Interviewer: The target is an ArsR family transcriptional regulator from Verrucomicrobiota: MDLIQIYQCLCDRTRLRIVNLLTHGPLCVCHFQQILDIPQAKVSQHLAYLRKHEMVETTRKGTWIIYSLPERPTRELEANLKCLQDCTASDKMFHEDLTRLSRIQKCSDWKEYCGPKSCC

The starting binder is a nanobody, numbered sequentially rather than by an antibody scheme: QVQLVESGGGVVQPGRSLRLSCAASGFTVSVATMGWYRQAPGKQRELVASIKNLAGIINYADSVKGRFTISRDNSKNTMYLQMNSLKPEDTAVYYCAKRRPYDYDDRYDYWGQGTQVTVSS

Structure prediction before any mutation:
Amino acid sequence: MDLIQIYQCLCDRTRLRIVNLLTHGPLCVCHFQQILDIPQAKVSQHLAYLRKHEMVETTRKGTWIIYSLPERPTRELEANLKCLQDCTASDKMFHEDLTRLSRIQKCSDWKEYCGPKSCC
Amino acid sequence: QVQLVESGGGVVQPGRSLRLSCAASGFTVSVATMGWYRQAPGKQRELVASIKNLAGIINYADSVKGRFTISRDNSKNTMYLQMNSLKPEDTAVYYCAKRRPYDYDDRYDYWGQGTQVTVSS
């Protein structure tokens, strides 16, 4: 993917949050819905946009879709992802997103379920 | 095809340093979850250090904390283990390993061939 496509993908607050969370590992739609506090339909629209432009990859786990960053990103994508990490390191919104992710990941079965969980 | 090739092992005196290298191909080290494992004779393979995902979250075994440093150089697609203040108990075969990116249960880590580190006077 080229620089124009990268910037089109990243020029949206919700997509920036999604990508920042994915720098910490793969996630499914329900994780994004829980952390971002956005309707599932809107989360799915942003994920579809990112997938169309090859900024994210998908794998099936049963009936669920797992989203991840590319395993072999282009040099341009890798550089921009590192820039995002550096620029968001002290940003309160992104820090709060990662805090919510950490809470979800404390559940021992968080990888086995995609949906609201009593323990999370 | 994923390949991991370790180098930099050898025989050194206690208190000395070594740097291990893991040259990787078939994936980009900066986005992967990777680690260094070691196995002493008659013992089980144990995690020494790991670095996770693009975020680069690092963990160390208690026995090496403060002495060993894991790092990666994306331009060379290589992961390193800097081992300082080596002790005889650090003697082992050291392995570079990579986890699968779409990890249901952490099965089928990819492994290198290993490099021998021997710390003796």
């Amino acid at each position: 993917m080229d620089l124009i496509q990268i910037y089109q993908c990243l020029c949206d607050r919700t997509r920036l949050r999604i990508v920042n969370l994915l720098t910490h590992g793969p996630l499914c739609v329900c994780h994004f819905q829980q952390i971002l506090d956005i309707p599932q339909a809107k989360v799915s629209q942003h994920l579809a946009y990112l997938r169309k432009h090859e900024m994210v990859e998908t794998t099936r786990k049963g009936t669920w879709i797992i989203y991840s960053l590319p395993e072999r990103p282009t040099r341009e994508l890798e550089a921009n992802l590192k820039c995002l990490q550096d620029c968001t390191a002290s940003d309160k919104m992104f820090h709060e997103d990662l805090t919510r992710l950490s809470r979800i990941q404390k559940c021992s079965d968080w990888k086995e379920y995609c949906g609201p969980k009593s323990c999370c | 095809q994923v390949q991991l090739v370790e180098s930099g092992g050898g025989v050194v005196q206690p208190g000395r340093s070594l740097r291990l290298s893991c040259a990787a191909s078939g994936f980009t080290v900066s986005v992967a979850t990777m680690g260094w494992y070691r196995q002493a004779p008659g013992k089980q393979r144990e995690l020494v250090a790991s670095i996770k995902n693009l975020a680069g979250i690092i963990n160390y075994a208690d026995s090496v904390k403060g002495r060993f440093t894991i790092s990666r150089d994306n331009s060379k697609n290589t992961m390193y283990l800097q081992m300082n203040s080596l002790k005889p108990e650090d003697t082992a075969v050291y392995y570079c390993a990579k986890r699968r990116p779409y990890d249901y249960d952490d099965r089928y880590d990819y492994w290198g061939q290993g490099t021998q580190v021997t710390v003796s006077s």

Where does it sit?

Designer: Every structure and outcome here is computed, not measured, with effects judged by comparing predicted interfaces. CDR1 lies against target Glu71, Pro73 and Glu78. CDR2 pairs its backbone with target Thr23 and packs on Leu69 and Leu81. CDR3 meets target Glu71 and extends towards Thr59 and Lys61. This design is the reference until a mutant improves on it.

Interviewer: Is complex formation favoured or disfavoured by T28E+S30F+L54N?

Designer: Disfavoured, in the prediction. Binder Thr28 originally makes a backbone hydrogen bond with target Glu71, Ser30 bonds to target Glu78, and Leu54 packs on target Leu69 and Leu81. The mutant cannot be placed reliably. Losing leucine's nonpolar packing may hurt, but that change isn't isolated.

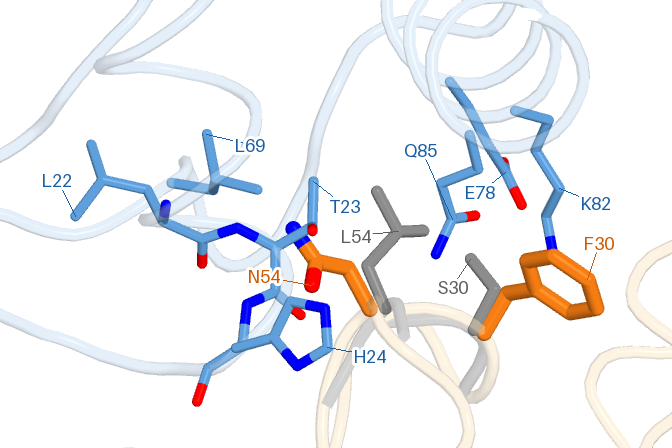
L54N and S30F overlaid on the reference pose, old side chains gray and new orange, with target residues including Thr23, Leu69 and Glu78 in blue. Throughout, dashed lines are the polar contacts of just the one model drawn; the text goes by what most predictions agree on, which may be fewer bonds.

Interviewer: How's binding affected by L54I+A55L+Y104P?

Designer: Very negatively, as modelled. In the reference, binder Leu54 and Ala55 both pair with the backbone of target Thr23, while Tyr104 rests on target Lys61. No dependable pose emerges to show which change matters.

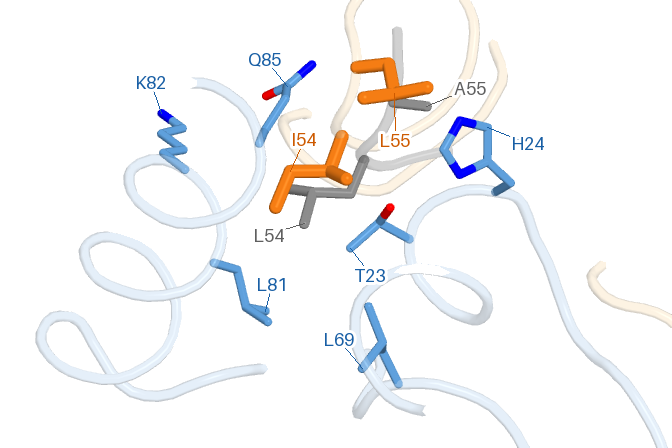
L54I and A55L with target Thr23, His24 and Leu81.

Interviewer: Does A55L alone lose affinity?

Designer: Yes, much of the predicted affinity is lost. Binder Ala55 packs on target His24, beside its backbone bond to Thr23. The mutant's placement is uncertain, but leucine is probably too large for such a close approach.

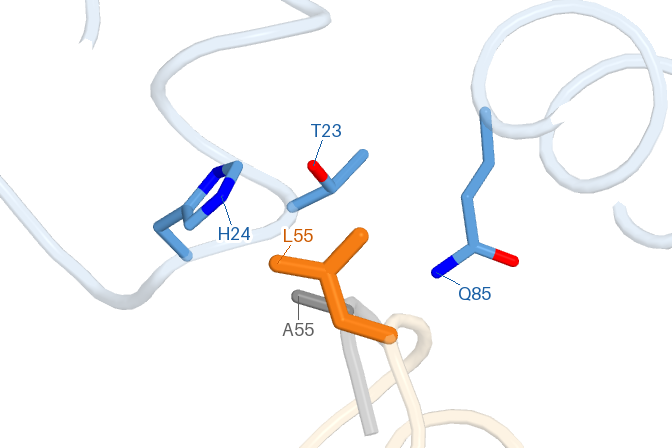
A55L with target Thr23, His24 and Gln85.

Interviewer: Would you label S30F a gain, a loss or neutral?

Designer: Neutral for predicted binding, so the reference keeps serine. The ring trades a hydrogen bond to target Glu78 for packing on Glu78 and Lys82, and binder Gly26 gains a backbone hydrogen bond to target Arg72. These changes seem to balance.

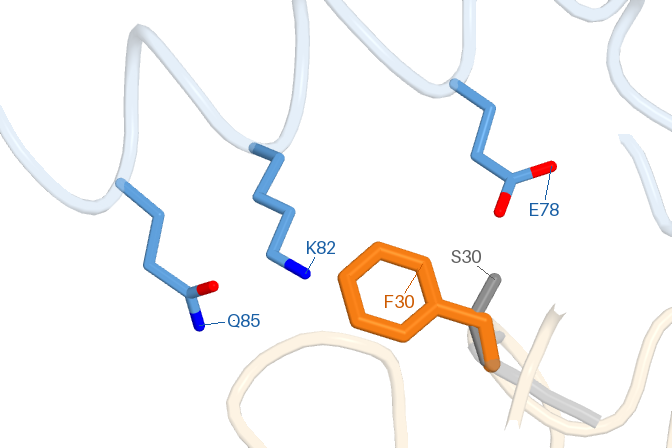
S30F with target Glu78, Lys82 and Gln85.

Interviewer: Does P101Y favour or disfavour the complex?

Designer: It is predicted to disfavour it strongly. Binder Pro101 packs on target Glu71, and the tyrosine mutant has no convincing pose. The large ring may not fit, or may reshape the loop.

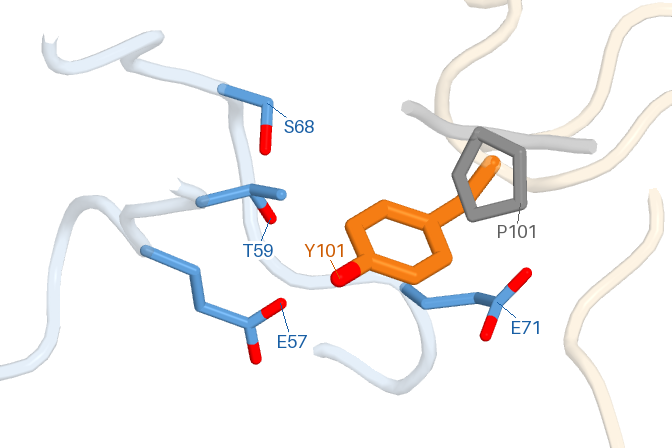
P101Y overlaid on the reference pose, with target Thr59, Ser68 and Glu71.

Interviewer: How does K98H affect binding?

Designer: It doesn't, really, in the prediction, and lysine stays. The salt bridge to target Glu71 goes, as do hydrogen bonds to target Glu57 and Glu78, while binder Tyr104 gains one to target His31. The salt bridge appears dispensable here.

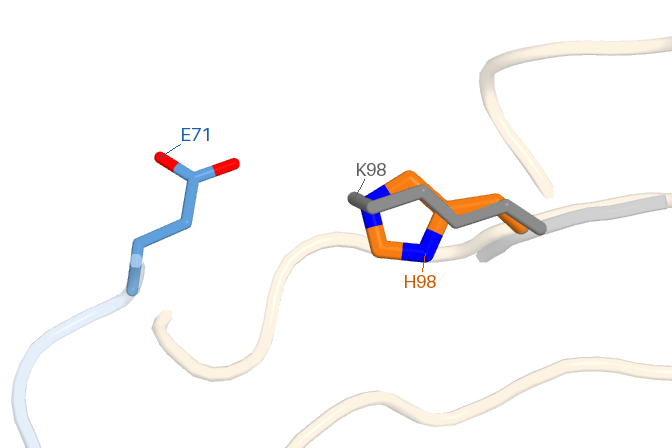
K98H with target Glu71.

Interviewer: Does the V31N mutant lose affinity?

Designer: Yes, a large loss is predicted. Binder Val31 packs on target Glu71 and Pro73. Asparagine yields no trustworthy pose, perhaps because its amide gives up water without finding a partner against proline's nonpolar ring.

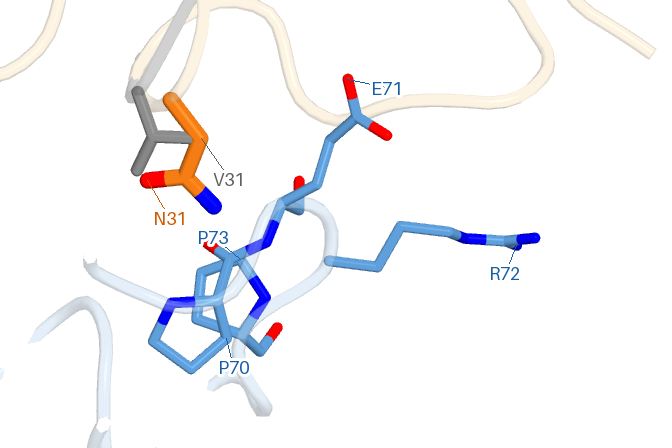
V31N overlaid on the reference pose, with target Glu71 and Pro73.

Interviewer: Gain, loss or neutral for K98M?

Designer: A large loss of computed binding. Methionine cannot form lysine's salt bridge to target Glu71, and the pose becomes uncertain. Since histidine is tolerated without that bridge, the position may simply need polarity.

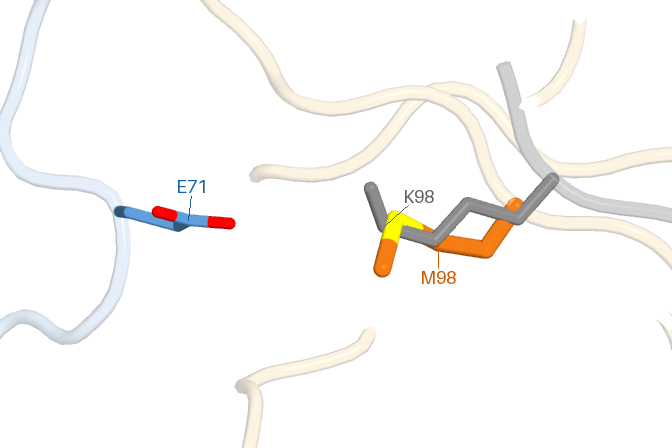
K98M with target Glu71.

Interviewer: Is complex formation favoured by F27K?

Designer: No, it is strongly disfavoured in the prediction. Binder Phe27 only grazes target Glu71 and Arg72, so contacts don't explain why the mutant cannot be placed. The ring may support CDR1 from within.

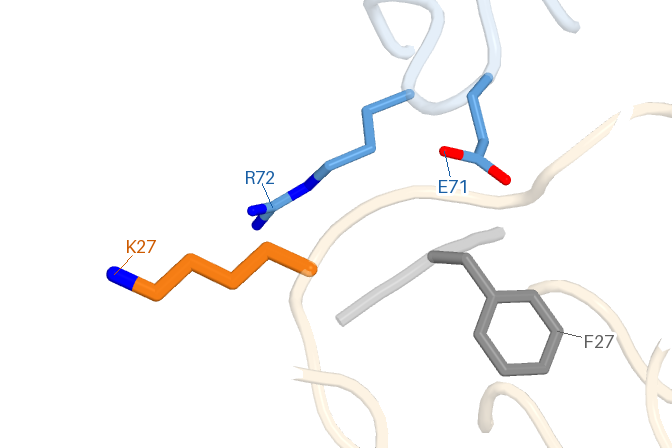
F27K overlaid on the reference pose, with target Glu71 and Arg72.

Interviewer: How's binding affected by Y104L?

Designer: Positively, as modelled, and this becomes the reference. Tyrosine rests on target Lys61, whereas leucine settles among target Pro26, Trp64, Ile66, Trp110 and Lys111, with a backbone hydrogen bond to that last residue. This largely hydrophobic patch plausibly suits a compact nonpolar side chain, outweighing the bond lost between binder Tyr102 and target Glu57.

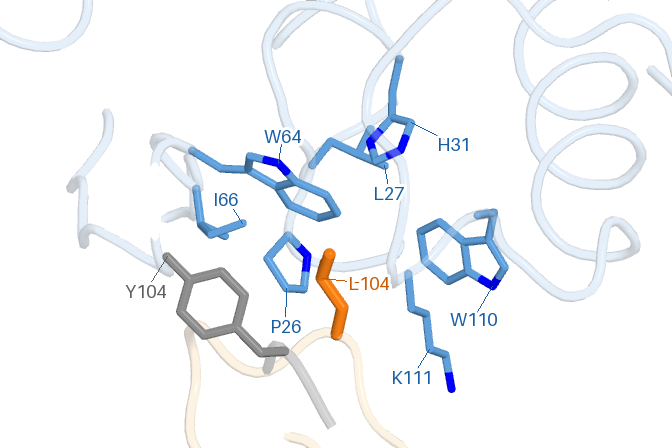
Y104L, with the old binder overlaid on the new pose, among target Pro26, Trp64, Ile66, Trp110 and Lys111.

Interviewer: Does adding G26D+T28N+P101Y cost affinity?

Designer: Yes, predicted affinity falls steeply. In the reference, binder Gly26 brushes target Arg72, while Thr28 and Pro101 contact target Glu71. The new contacts are uncertain. P101Y could suffice, given its earlier result, but the other two may contribute.

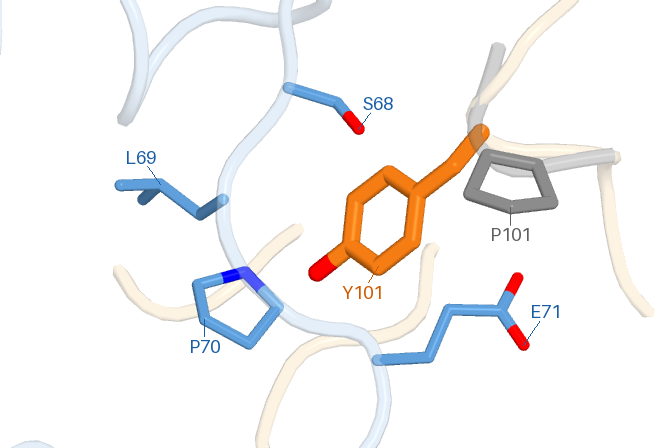
P101Y with target Ser68, Leu69, Pro70 and Glu71.

Interviewer: How would you label D106L?

Designer: A large predicted loss. Binder Asp106 forms a salt bridge with target Lys111, which leucine scarcely reaches, and binder Leu104 loses its packing on target Trp64. The charge pair probably helps hold CDR3 against the patch.

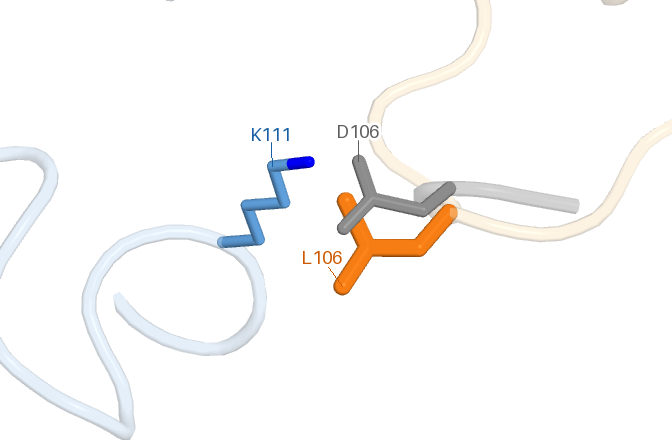
D106L with target Lys111.

Interviewer: Is the complex favoured or disfavoured by Y102I+D103Y+D105G?

Designer: Strongly disfavoured, by the computation. Binder Tyr102 packs on target Thr59, while Asp103 and Asp105 make only glancing contacts. Removing two charges and adding a flexible glycine may unsettle the loop, but without a reliable pose the cause stays open.

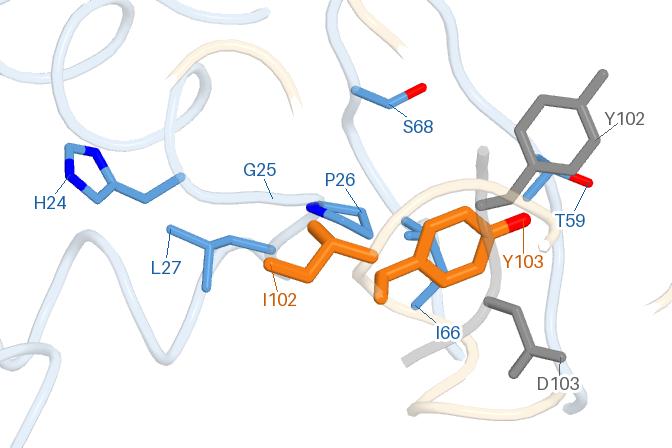
Y102I and D103Y overlaid on the reference pose, with target Pro26, Thr59 and Ile66.

Interviewer: What does V31F do to binding?

Designer: It improves predicted binding, and joins Y104L in the reference. Valine packs on target Glu71 and Pro73, whereas phenylalanine keeps Pro73 and reaches Glu78 and Leu81. The longer nonpolar reach apparently outweighs losing binder Ser30's bond to target Glu78 and binder Leu104's contact with target Trp64.

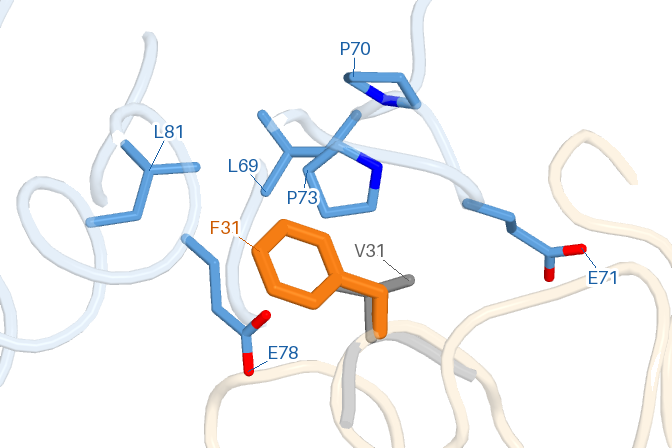
V31F with target Pro73, Glu78 and Leu81.

Interviewer: Does F31H then lose affinity?

Designer: Yes, a large drop is predicted. Phenylalanine lies against target Pro73, Glu78 and Leu81, and histidine leaves the pose unresolved. Together with the asparagine result, that suggests the site needs hydrophobicity and a ring alone won't do.

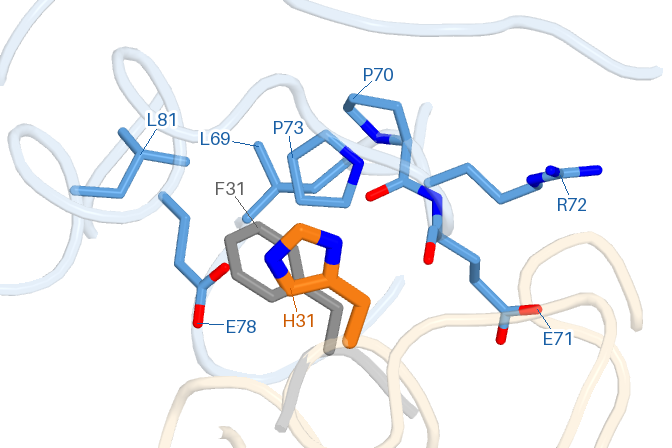
F31H overlaid on the reference pose, with target Pro73, Glu78 and Leu81.

Interviewer: Is D103S a gain, a loss or neutral?

Designer: A large loss in modelled binding. Aspartate and serine both merely skim target Pro26, so the contacts offer no explanation.

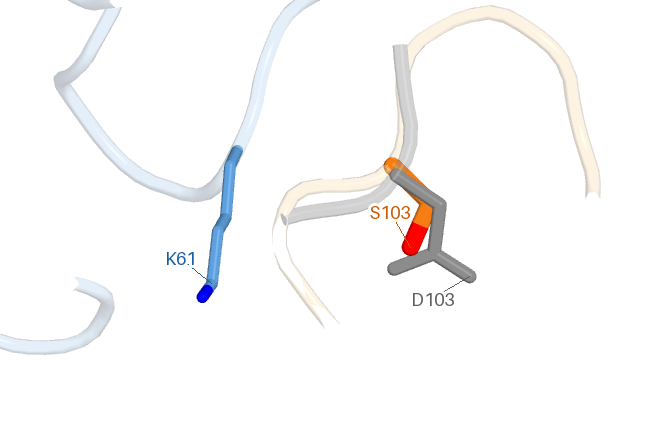
D103S with target Lys61.

Interviewer: Is complex formation favoured or disfavoured by P101S+Y102D+D103S?

Designer: Favoured, in the prediction, and all three enter the reference. Binder Ser101 adds a hydrogen bond to target Glu71, and Asp102 adds one to target Thr59, both retaining their packing. Binder Ser103 still hardly meets target Pro26. Elsewhere, binder Ser30 regains its bond to target Glu78, and Phe31 reaches target Leu69. The new bonds may help, but no single mutation can take credit. D103S hurts alone, so its effect seems to depend on its neighbours.

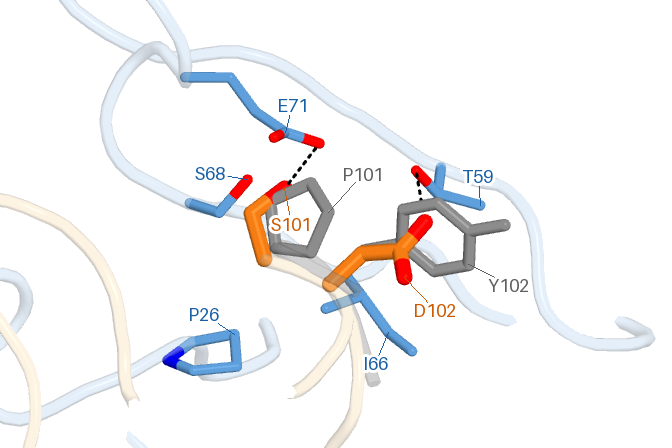
Y102D and P101S with target Thr59, Ser68 and Glu71.

Interviewer: Which design is best overall?

Designer: The one carrying V31F+P101S+Y102D+D103S+Y104L, predicted to bind far better than the start, with a confidently modelled interface: QVQLVESGGGVVQPGRSLRLSCAASGFTVSFATMGWYRQAPGKQRELVASIKNLAGIINYADSVKGRFTISRDNSKNTMYLQMNSLKPEDTAVYYCAKRRSDSLDDRYDYWGQGTQVTVSS

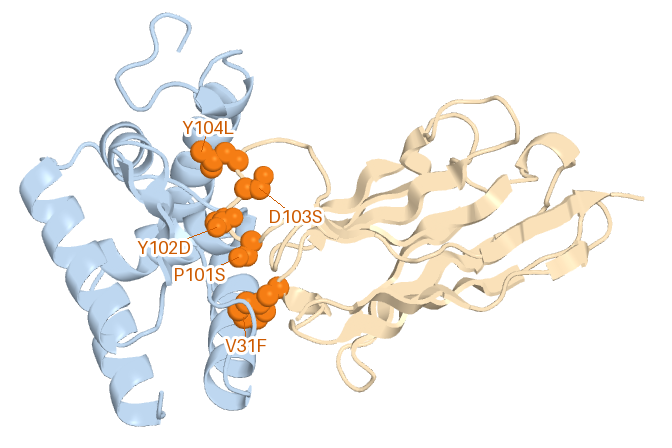
The whole final complex, target pale blue and binder pale orange, with side chains that differ from the start as orange spheres.

Interviewer: So what does this target want from a binder?

Designer: The predictions favour two hydrophobic anchors: binder Phe31 against target Leu69, Pro73 and Leu81, and binder Leu104 among target Pro26, Trp64, Ile66 and Trp110. They also favour keeping binder Leu54 and a small Ala55 where CDR2 pairs with the backbone of target Thr23.

Around these, they favour polar partners: binder Asp106 for target Lys111, a polar residue at binder position 98 near target Glu71, and the binder's Ser101, Asp102 and Ser103 as a set, bonding to target Glu71 and Thr59.

They argue against polar residues at binder position 31, bulk at 55 or 101, nonpolar replacements at 98 or 106, and assuming that a residue with little target contact, such as binder Phe27 or Asp103, is free to change on its own.